# Minibinder design against a bacterial cold shock domain-containing protein

Target sequence: MASTNGTVKRLVSDKGFGFVAAADGNEYFFHQSSCAVPFDQLREGDSVTFETGQGPKGPRAENVRKSGS

Starting binder sequence: SSLRDRLYDAIEKFEGEVETDEEFLRALIEMLEVIAEIAEGETAAEARRAIAETRRALRRAGEISERERQYYYRMGNSLAVKLLVEKPDLDD

This is the structural model for those sequences.
Amino acid sequence: MASTNGTVKRLVSDKGFGFVAAADGNEYFFHQSSCAVPFDQLREGDSVTFETGQGPKGPRAENVRKSGS
Amino acid sequence: SSLRDRLYDAIEKFEGEVETDEEFLRALIEMLEVIAEIAEGETAAEARRAIAETRRALRRAGEISERERQYYYRMGNSLAVKLLVEKPDLDD
């Protein structure tokens, strides 16, 4: 499972989801259940590492964690 | 209820589990309709074009290819992100 670098693009904190912008130019959805760190520790603009998981509709971000952990 | 709640609920439904491509495309249309209602300018116009495109796909078939499914999923995510960036006060 390849890791991808990106940044937190948007957070919808009261619903527990967000989007990351990957270095490949794509944006990926993630739910708080897919975070490797507590969701409330993420801020927009944070550098993150994640894997693209194959969901039933297409790729989304999994195992989202701050870069350099 | 607020436009913010409608948007967030539509995003969650679009991202949620679906059983068929028809259900997926209908959830996409629902989210795009909320986006078109809230958005302004080019983002609203893009959402309206996406609605028309998605409705045509829904009418033609109950099934879409994996490539088509990924295309629609990326399109939906892109427009949701554009709206969320353009209307940041929806997150308050």
């Amino acid at each position: 499972m390849a890791s991808t670098n990106g940044t937190v693009k948007r957070l919808v904190s009261d619903k527990g989801f967000g989007f990351v912008a990957a270095a490949d130019g794509n944006e990926y959805f993630f739910h708080q259940s897919s975070c490797a760190v507590p969701f409330d520790q993420l801020r927009e603009g944070d550098s993150v590492t994640f894997e693209t998981g194959q969901g039933p509709k297409g790729p989304r971000a999994e195992n989202v964690r701050k870069s350099g952990s | 209820s607020s436009l913010r709640d409608r948007l967030y609920d539509a995003i969650e439904k679009f991202e949620g589990e679906v059983e068929t491509d028809e259900e997926f495309l209908r959830a996409l249309i629902e989210m795009l309709e909320v986006i078109a209602e809230i958005a302004e300018g080019e983002t609203a116009a893009e959402a309206r074009r996406a609605i028309a495109e998605t409705r045509r796909a829904l009418r033609r078939a109950g099934e879409i290819s994996e490539r088509e499914r990924q295309y629609y999923y990326r399109m939906g995510n892109s427009l949701a992100v554009k709206l969320l960036v353009e209307k940041p006060d929806l997150d308050d």

All structures and binding effects described here were computed, not measured.

## Helix 1 and the target's aromatic face

The first step put leucine in place of the binder's Glu15, isoleucine in place of Glu17 and Gln70, and alanine in place of Val81. Together they greatly weakened the predicted interaction. Glu15 had formed a salt bridge with the target's Arg60, and Val81 had rested against its Lys9, Phe19 and Glu27. The variant had no reliable pose, so the cause could not be traced.

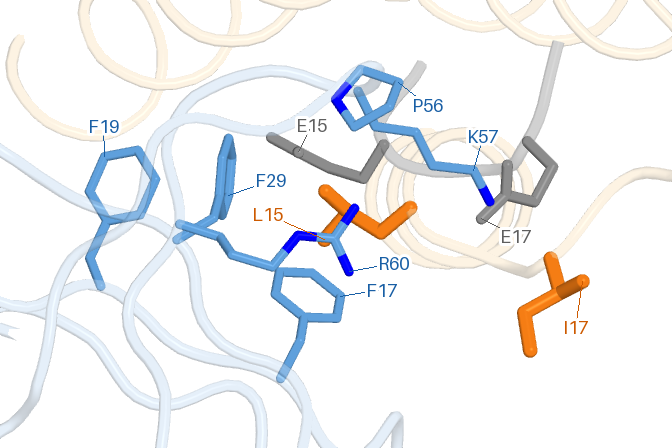
Leucine in place of binder Glu15 and isoleucine in place of Glu17, near target Phe29, Lys57 and Arg60, with old side chains gray, new ones orange and target residues blue. Throughout, dashed lines are the polar contacts of just the one model drawn; only those that persist from model to model count as bonds in the text.

The variant with methionine in place of Glu15 and asparagine in place of Val85 was predicted to bind worse than the starting design, still the incumbent. Methionine reached the target's Phe19 as well as Phe29 but gave up the Arg60 salt bridge and a backbone hydrogen bond to Lys57. Position 85 remained peripheral.

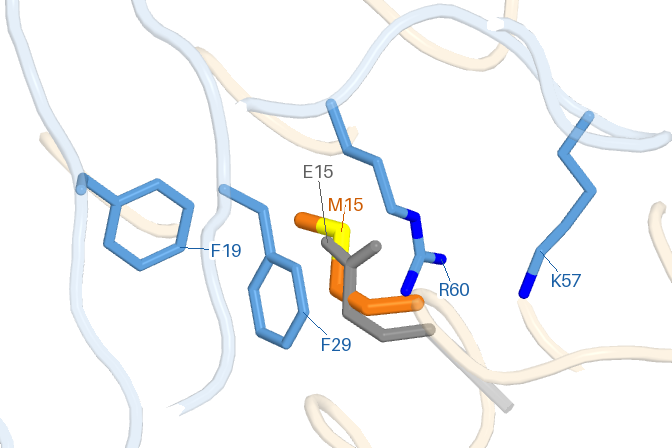
Methionine in place of binder Glu15, with target Phe19, Phe29, Lys57 and Arg60.

Given lysine in place of Arg4 and Leu84, asparagine in place of Asp9 and aspartate in place of Glu12, predicted binding dropped sharply. No dependable pose emerged. Leu84 had lain against the target's Arg10, Val12 and Phe19, a plausibly poor setting for a positive charge, though the other substitutions also altered contacting residues.

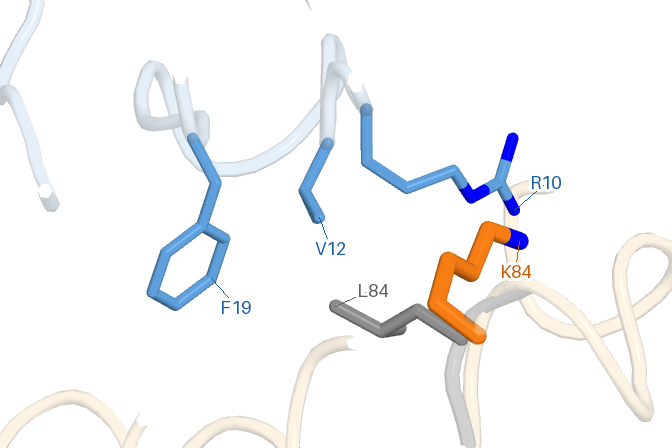
Lysine in place of binder Leu84, overlaid on the earlier pose, with target Arg10, Val12 and Phe19.

## Positions 15 and 74 across the target's strands

Histidine in place of Glu15, with leucine in place of Arg74, strengthened the predicted interaction, and this design became the incumbent. Histidine touched the target's Phe19 and Phe29, while leucine traded a hydrogen bond to Asn26 for packing against Asn26 and Tyr28. Several contacts with the target's Lys57 disappeared. Methionine at 15 had made the same contacts as histidine without a gain, which pointed tentatively to Leu74.

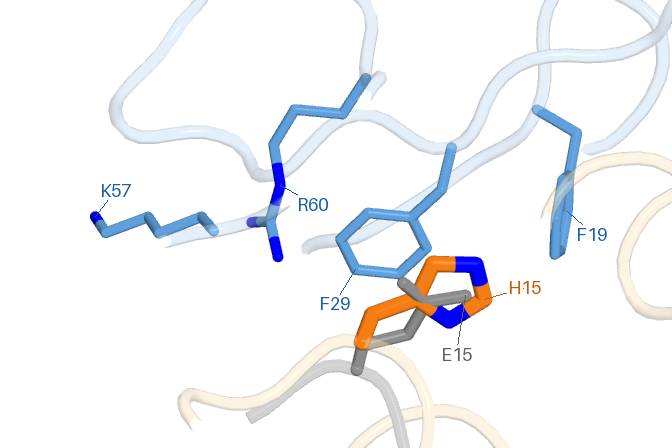
Histidine in place of binder Glu15, with target Phe19, Phe29, Lys57 and Arg60.

The variant with valine in place of Leu74 and methionine in place of Val85 bound worse in the prediction. The shorter valine kept the target's Asn26 but no longer reached Tyr28, and methionine lost the packing that Val85 had made with Arg10. Either loss could have mattered.

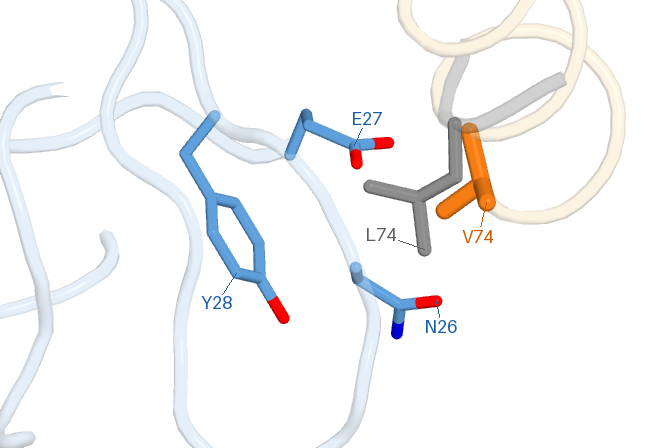
Valine in place of binder Leu74, with target Asn26, Glu27 and Tyr28.

With glutamate in place of His15 and Pro88, leucine in place of Val34 and arginine in place of Leu74, computed binding fell. The two reversions restored the original polar contacts but sacrificed packing on the target's Tyr28. Glu88 also sat near the target's Glu44, a likely repulsion, while position 34 stayed off the interface.

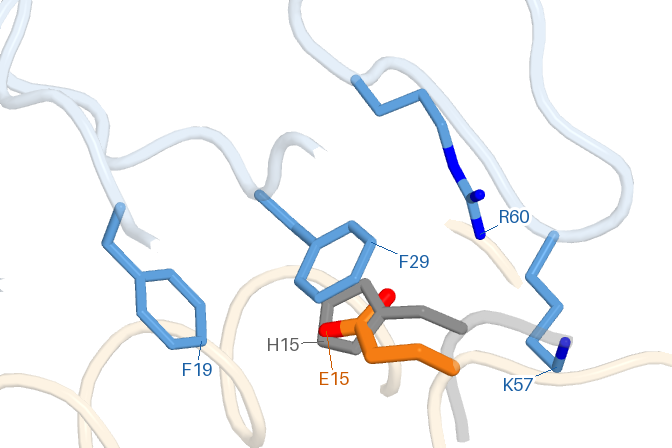
Glutamate in place of binder His15, with target Phe19, Phe29, Lys57 and Arg60.

Phenylalanine in place of Glu12, together with tryptophan in place of Val85, greatly weakened the modelled interaction. The phenylalanine touched the target's Phe17 and His31 but could not keep Glu12's salt bridge to Lys15. Tryptophan lost the Arg10 contact and only grazed Lys9, so its bulk added little.

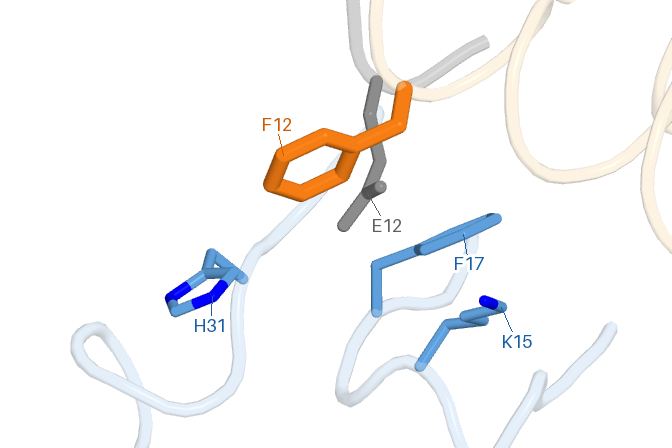
Phenylalanine in place of binder Glu12, with target Lys15, Phe17 and His31.

## Helix 4 and the target's Pro56–Pro59 loop

The next variant had glutamate in place of His15, leucine in place of Glu53, serine in place of Tyr73 and arginine in place of Ser78. It was predicted to bind better and became the incumbent, retaining Leu74. Serine kept only the Pro59 packing among tyrosine's contacts with the target, and Leu74 now reached Pro59 too. Glu15 touched just the target's Phe29, Arg78 hardly met Glu27, and Leu53 made no lasting contact. These contacts did not readily explain the gain.

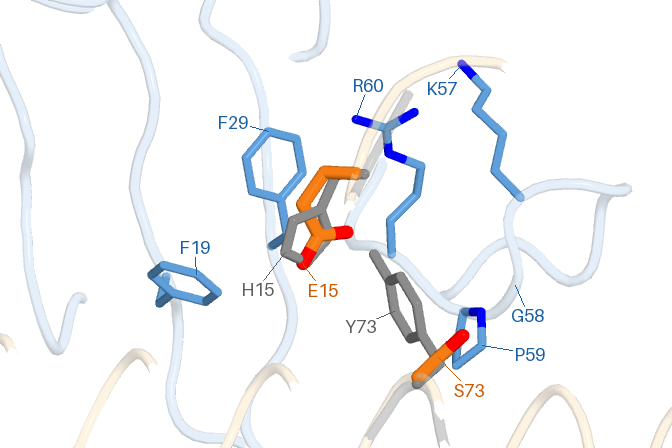
Glutamate in place of binder His15 and serine in place of Tyr73, with target Phe29, Pro59 and Arg60.

Given glutamate in place of Asp9 and Arg67, phenylalanine in place of Ala10 and arginine in place of Leu74, predicted binding dropped. Position 9 lost its salt bridge to the target's Lys15, and arginine gave up leucine's packing on Asn26, Tyr28 and Pro59. A new salt bridge from binder Arg78 to target Glu27 apparently did not compensate. Positions 10 and 67 lay outside the interface.

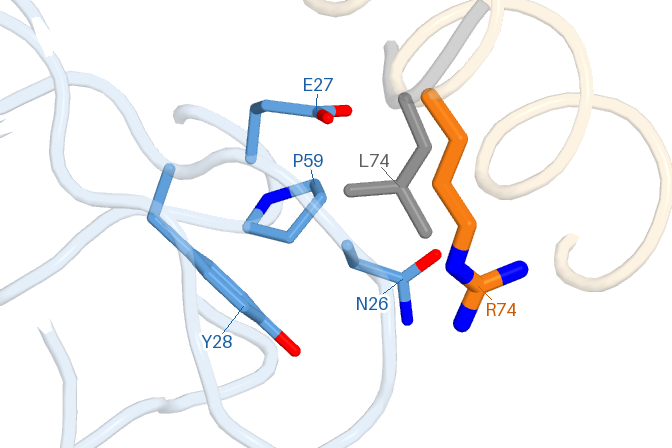
Arginine in place of binder Leu74, with target Asn26, Tyr28 and Pro59.

Asparagine in place of Asp9, phenylalanine in place of Ile11, alanine in place of Glu15 and tyrosine in place of Arg69 together weakened the predicted interaction severely. Tyrosine spread along the target's Pro56, Lys57 and Gly58, and phenylalanine gained Phe29. However, the salt bridge to the target's Lys15 vanished, as did binder Glu12's contact with Phe17, and these losses may have outweighed the added packing.

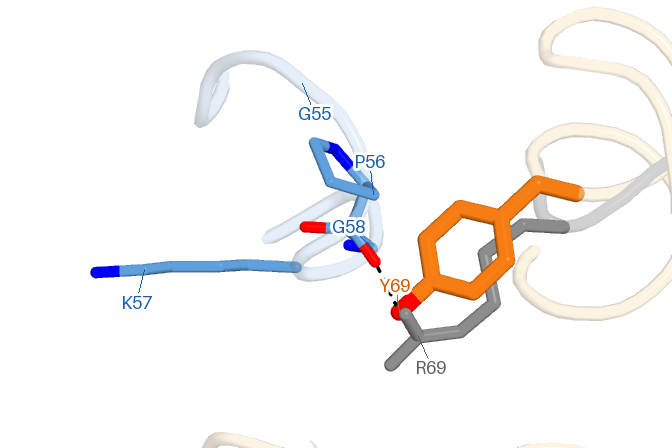
Tyrosine in place of binder Arg69, with target Pro56, Lys57 and Gly58.

The variant with tryptophan in place of Glu12 and serine in place of Asn77 was expected to bind much worse. Tryptophan left the target's Phe17 for Phe29 and His31. Serine still touched Phe19 but, being shorter, apparently could not supply asparagine's packing and hydrogen bond at the target's Glu27. The binder's Asp9 also lost its salt bridge.

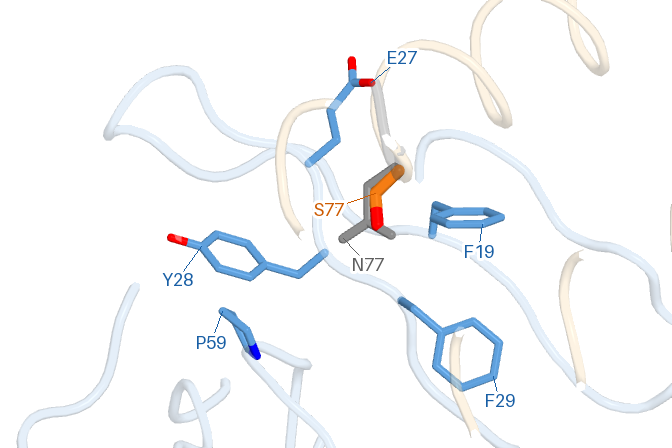
Serine in place of binder Asn77, with target Phe19, Glu27 and Tyr28.

With isoleucine in place of Glu12, serine in place of Glu17, tryptophan in place of Arg69 and phenylalanine in place of Ser73, modelled binding declined. Both new rings lay against the target's Lys57, which position 17 released, and isoleucine kept Phe17. Arg69's hydrogen bond to the backbone of target Pro56 was lost, one possible cost among several.

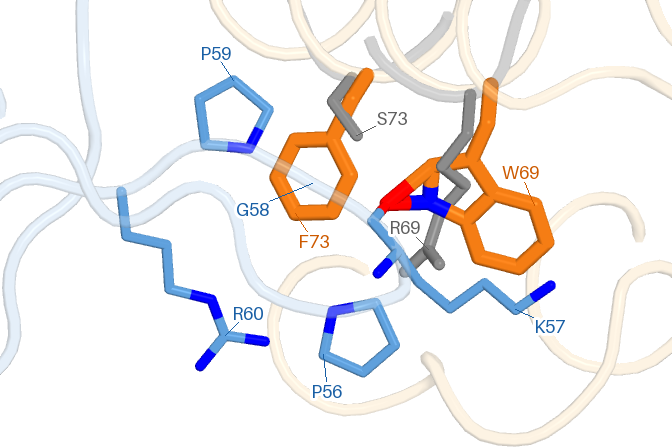
Phenylalanine in place of binder Ser73 and tryptophan in place of Arg69, with target Pro56, Lys57 and Pro59.

## The patch around the target's Phe17 and Phe19

Glutamate in place of Tyr8, proline in place of Asp9, tyrosine in place of Arg78 and aspartate in place of Pro88 greatly weakened the predicted interaction. The variant could not be placed with confidence. Tyr8 had covered the target's Val12, Lys15 and Phe17, and proline would both remove Asp9's salt bridge and probably disturb helix 1.

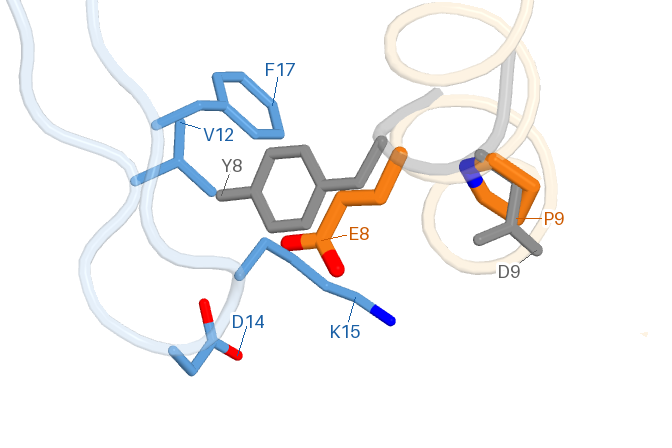
Glutamate in place of binder Tyr8 and proline in place of Asp9, overlaid on the earlier pose, with target Val12, Lys15 and Phe17.

The variant with tyrosine in place of Glu15 and glutamate in place of Leu74 was predicted to bind far worse. Tyrosine reached the target's Phe19, but the binder's Ile11 and Asn77 both lost that ring. Glu74 abandoned all of leucine's packing, consistent with a charged side chain being unsuited to the site.

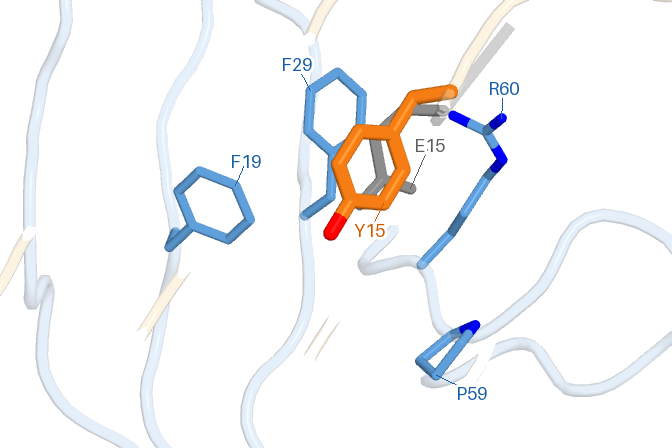
Tyrosine in place of binder Glu15, with target Phe19, Phe29 and Arg60.

Given histidine in place of Ile11 and glutamate in place of Arg69, computed binding dropped steeply. Histidine touched the target's Phe17, Phe19 and Phe29, but its polar ring may have suited them less than isoleucine did. Glu69 lay against the target's Lys57 without the hydrogen bond to Pro56, and the binder's Asp9 and Glu12 lost their contacts.

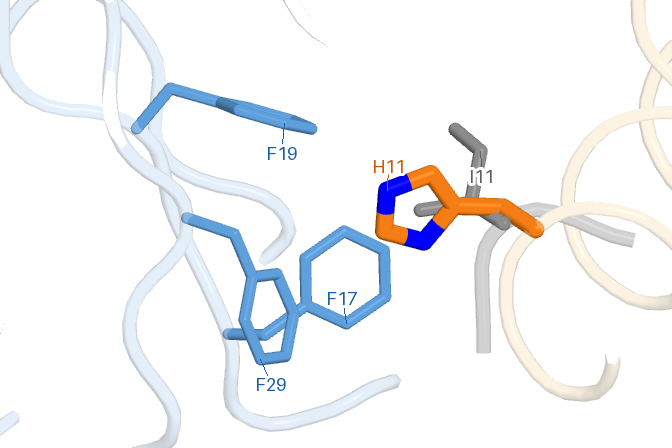
Histidine in place of binder Ile11, with target Phe17, Phe19 and Phe29.

Aspartate in place of Gly16, leucine in place of Val34, alanine in place of Val81 and glutamate in place of Pro88 weakened the predicted interaction. Alanine kept the target's Lys9 and Phe19 but fell short of Glu27, and Glu88 again approached the like-charged Glu44. Positions 16 and 34 made no stable contact, and binder Arg69 lost its hydrogen bond.

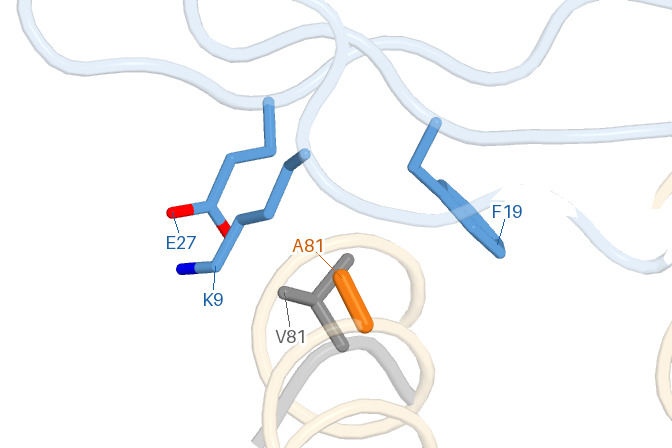
Alanine in place of binder Val81, with target Lys9, Phe19 and Glu27.

## The flanks at the target's Arg60 and Lys15

The variant with phenylalanine in place of Glu15 and glutamate in place of Ser73 bound much worse in the prediction. Phenylalanine met the target's Phe19, Phe29 and Arg60, and Glu73 formed a salt bridge with Arg60. Binder Ile11 lost Phe19, as it had with tyrosine at 15, suggesting that these six-membered rings competed with it for space.

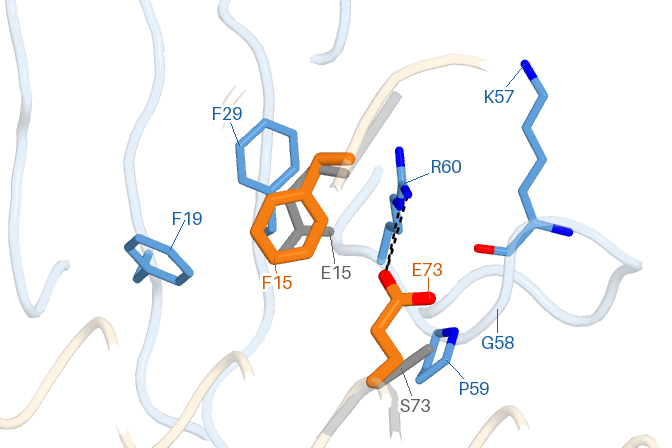
Phenylalanine in place of binder Glu15 and glutamate in place of Ser73, with target Phe19, Phe29 and Arg60.

With aspartate in place of Glu15, alanine in place of Glu17, methionine in place of Arg69 and isoleucine in place of Val81, predicted binding fell sharply. Aspartate paired with the target's Arg60, but the substituted positions lost their hold on Lys57, Pro56 and Lys9. Binder Ile11 also slipped off target Phe19 and Leu74 off Tyr28, so the cost was probably shared.

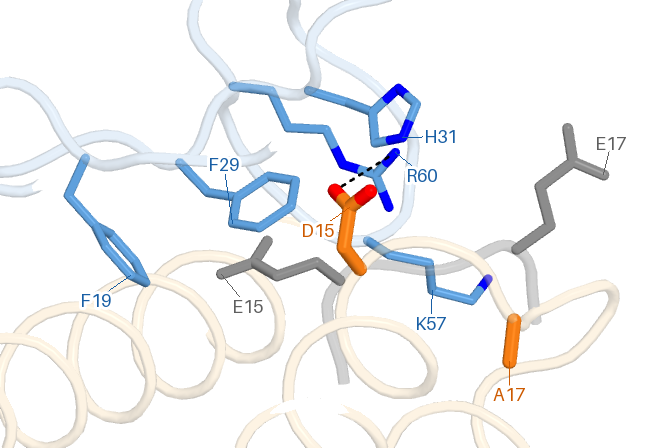
Aspartate in place of binder Glu15 and alanine in place of Glu17, with target Phe29, Lys57 and Arg60.

Aspartate in place of Tyr8, with lysine in place of Arg69, weakened the modelled interaction. Lysine preserved the hydrogen bond to the target's Pro56. Aspartate lost Val12 and Phe17 and brought a negative charge close to the target's Asp14, making it the likelier cause.

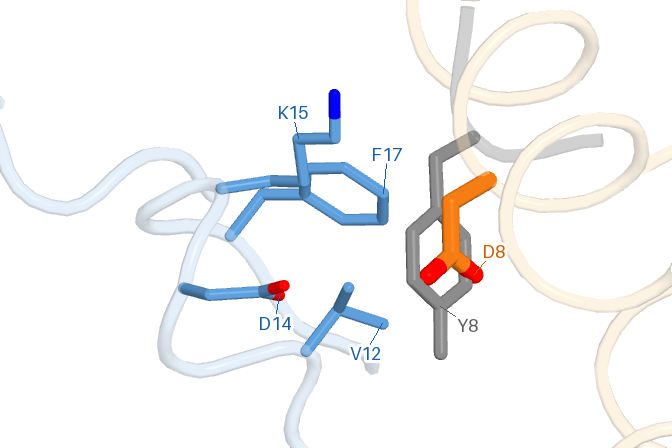
Aspartate in place of binder Tyr8, with target Val12, Asp14, Lys15 and Phe17.

## The complex and the target's preferences

The best design came from the eighth step. It had a confidently modelled interface and was predicted to bind far better than the start. It carried leucine in place of Glu53 and Arg74, serine in place of Tyr73 and arginine in place of Ser78, none of them tested alone.

Final binder sequence: SSLRDRLYDAIEKFEGEVETDEEFLRALIEMLEVIAEIAEGETAAEARRAIALTRRALRRAGEISERERQYYSLMGNRLAVKLLVEKPDLDD

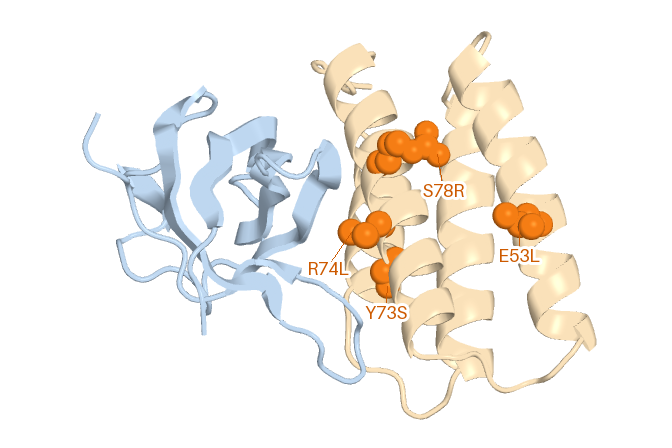
The final complex, with the target pale blue, the binder pale orange and side chains that differ from the start as orange spheres.

The predictions favored nonpolar or aromatic cover for the target's exposed strands: binder Tyr8 over Val12 and Phe17, Ile11 over Phe17 and Phe19, and Val81 and Leu84 around Phe19. At position 74 they favored leucine, which reached the target's Asn26, Tyr28 and Pro59, over shorter or charged side chains.

Around this core, they favored binder Asp9 paired with target Lys15, Glu12 against Phe17, Glu15 against Phe29, and a small serine at 73 beside Pro59. Arg69 and Asn77 supplied hydrogen bonds to the target's backbone at Pro56 and Glu27.

Although substitutions always came in groups, the predictions argued against new large aromatics at binder positions 12, 15 and 69, and against acids at 8 and 88, near the target's Asp14 and Glu44. Extra packing or a new salt bridge to the target's Arg60 was no guarantee of better predicted binding, particularly when Ile11 lost its contact with target Phe19.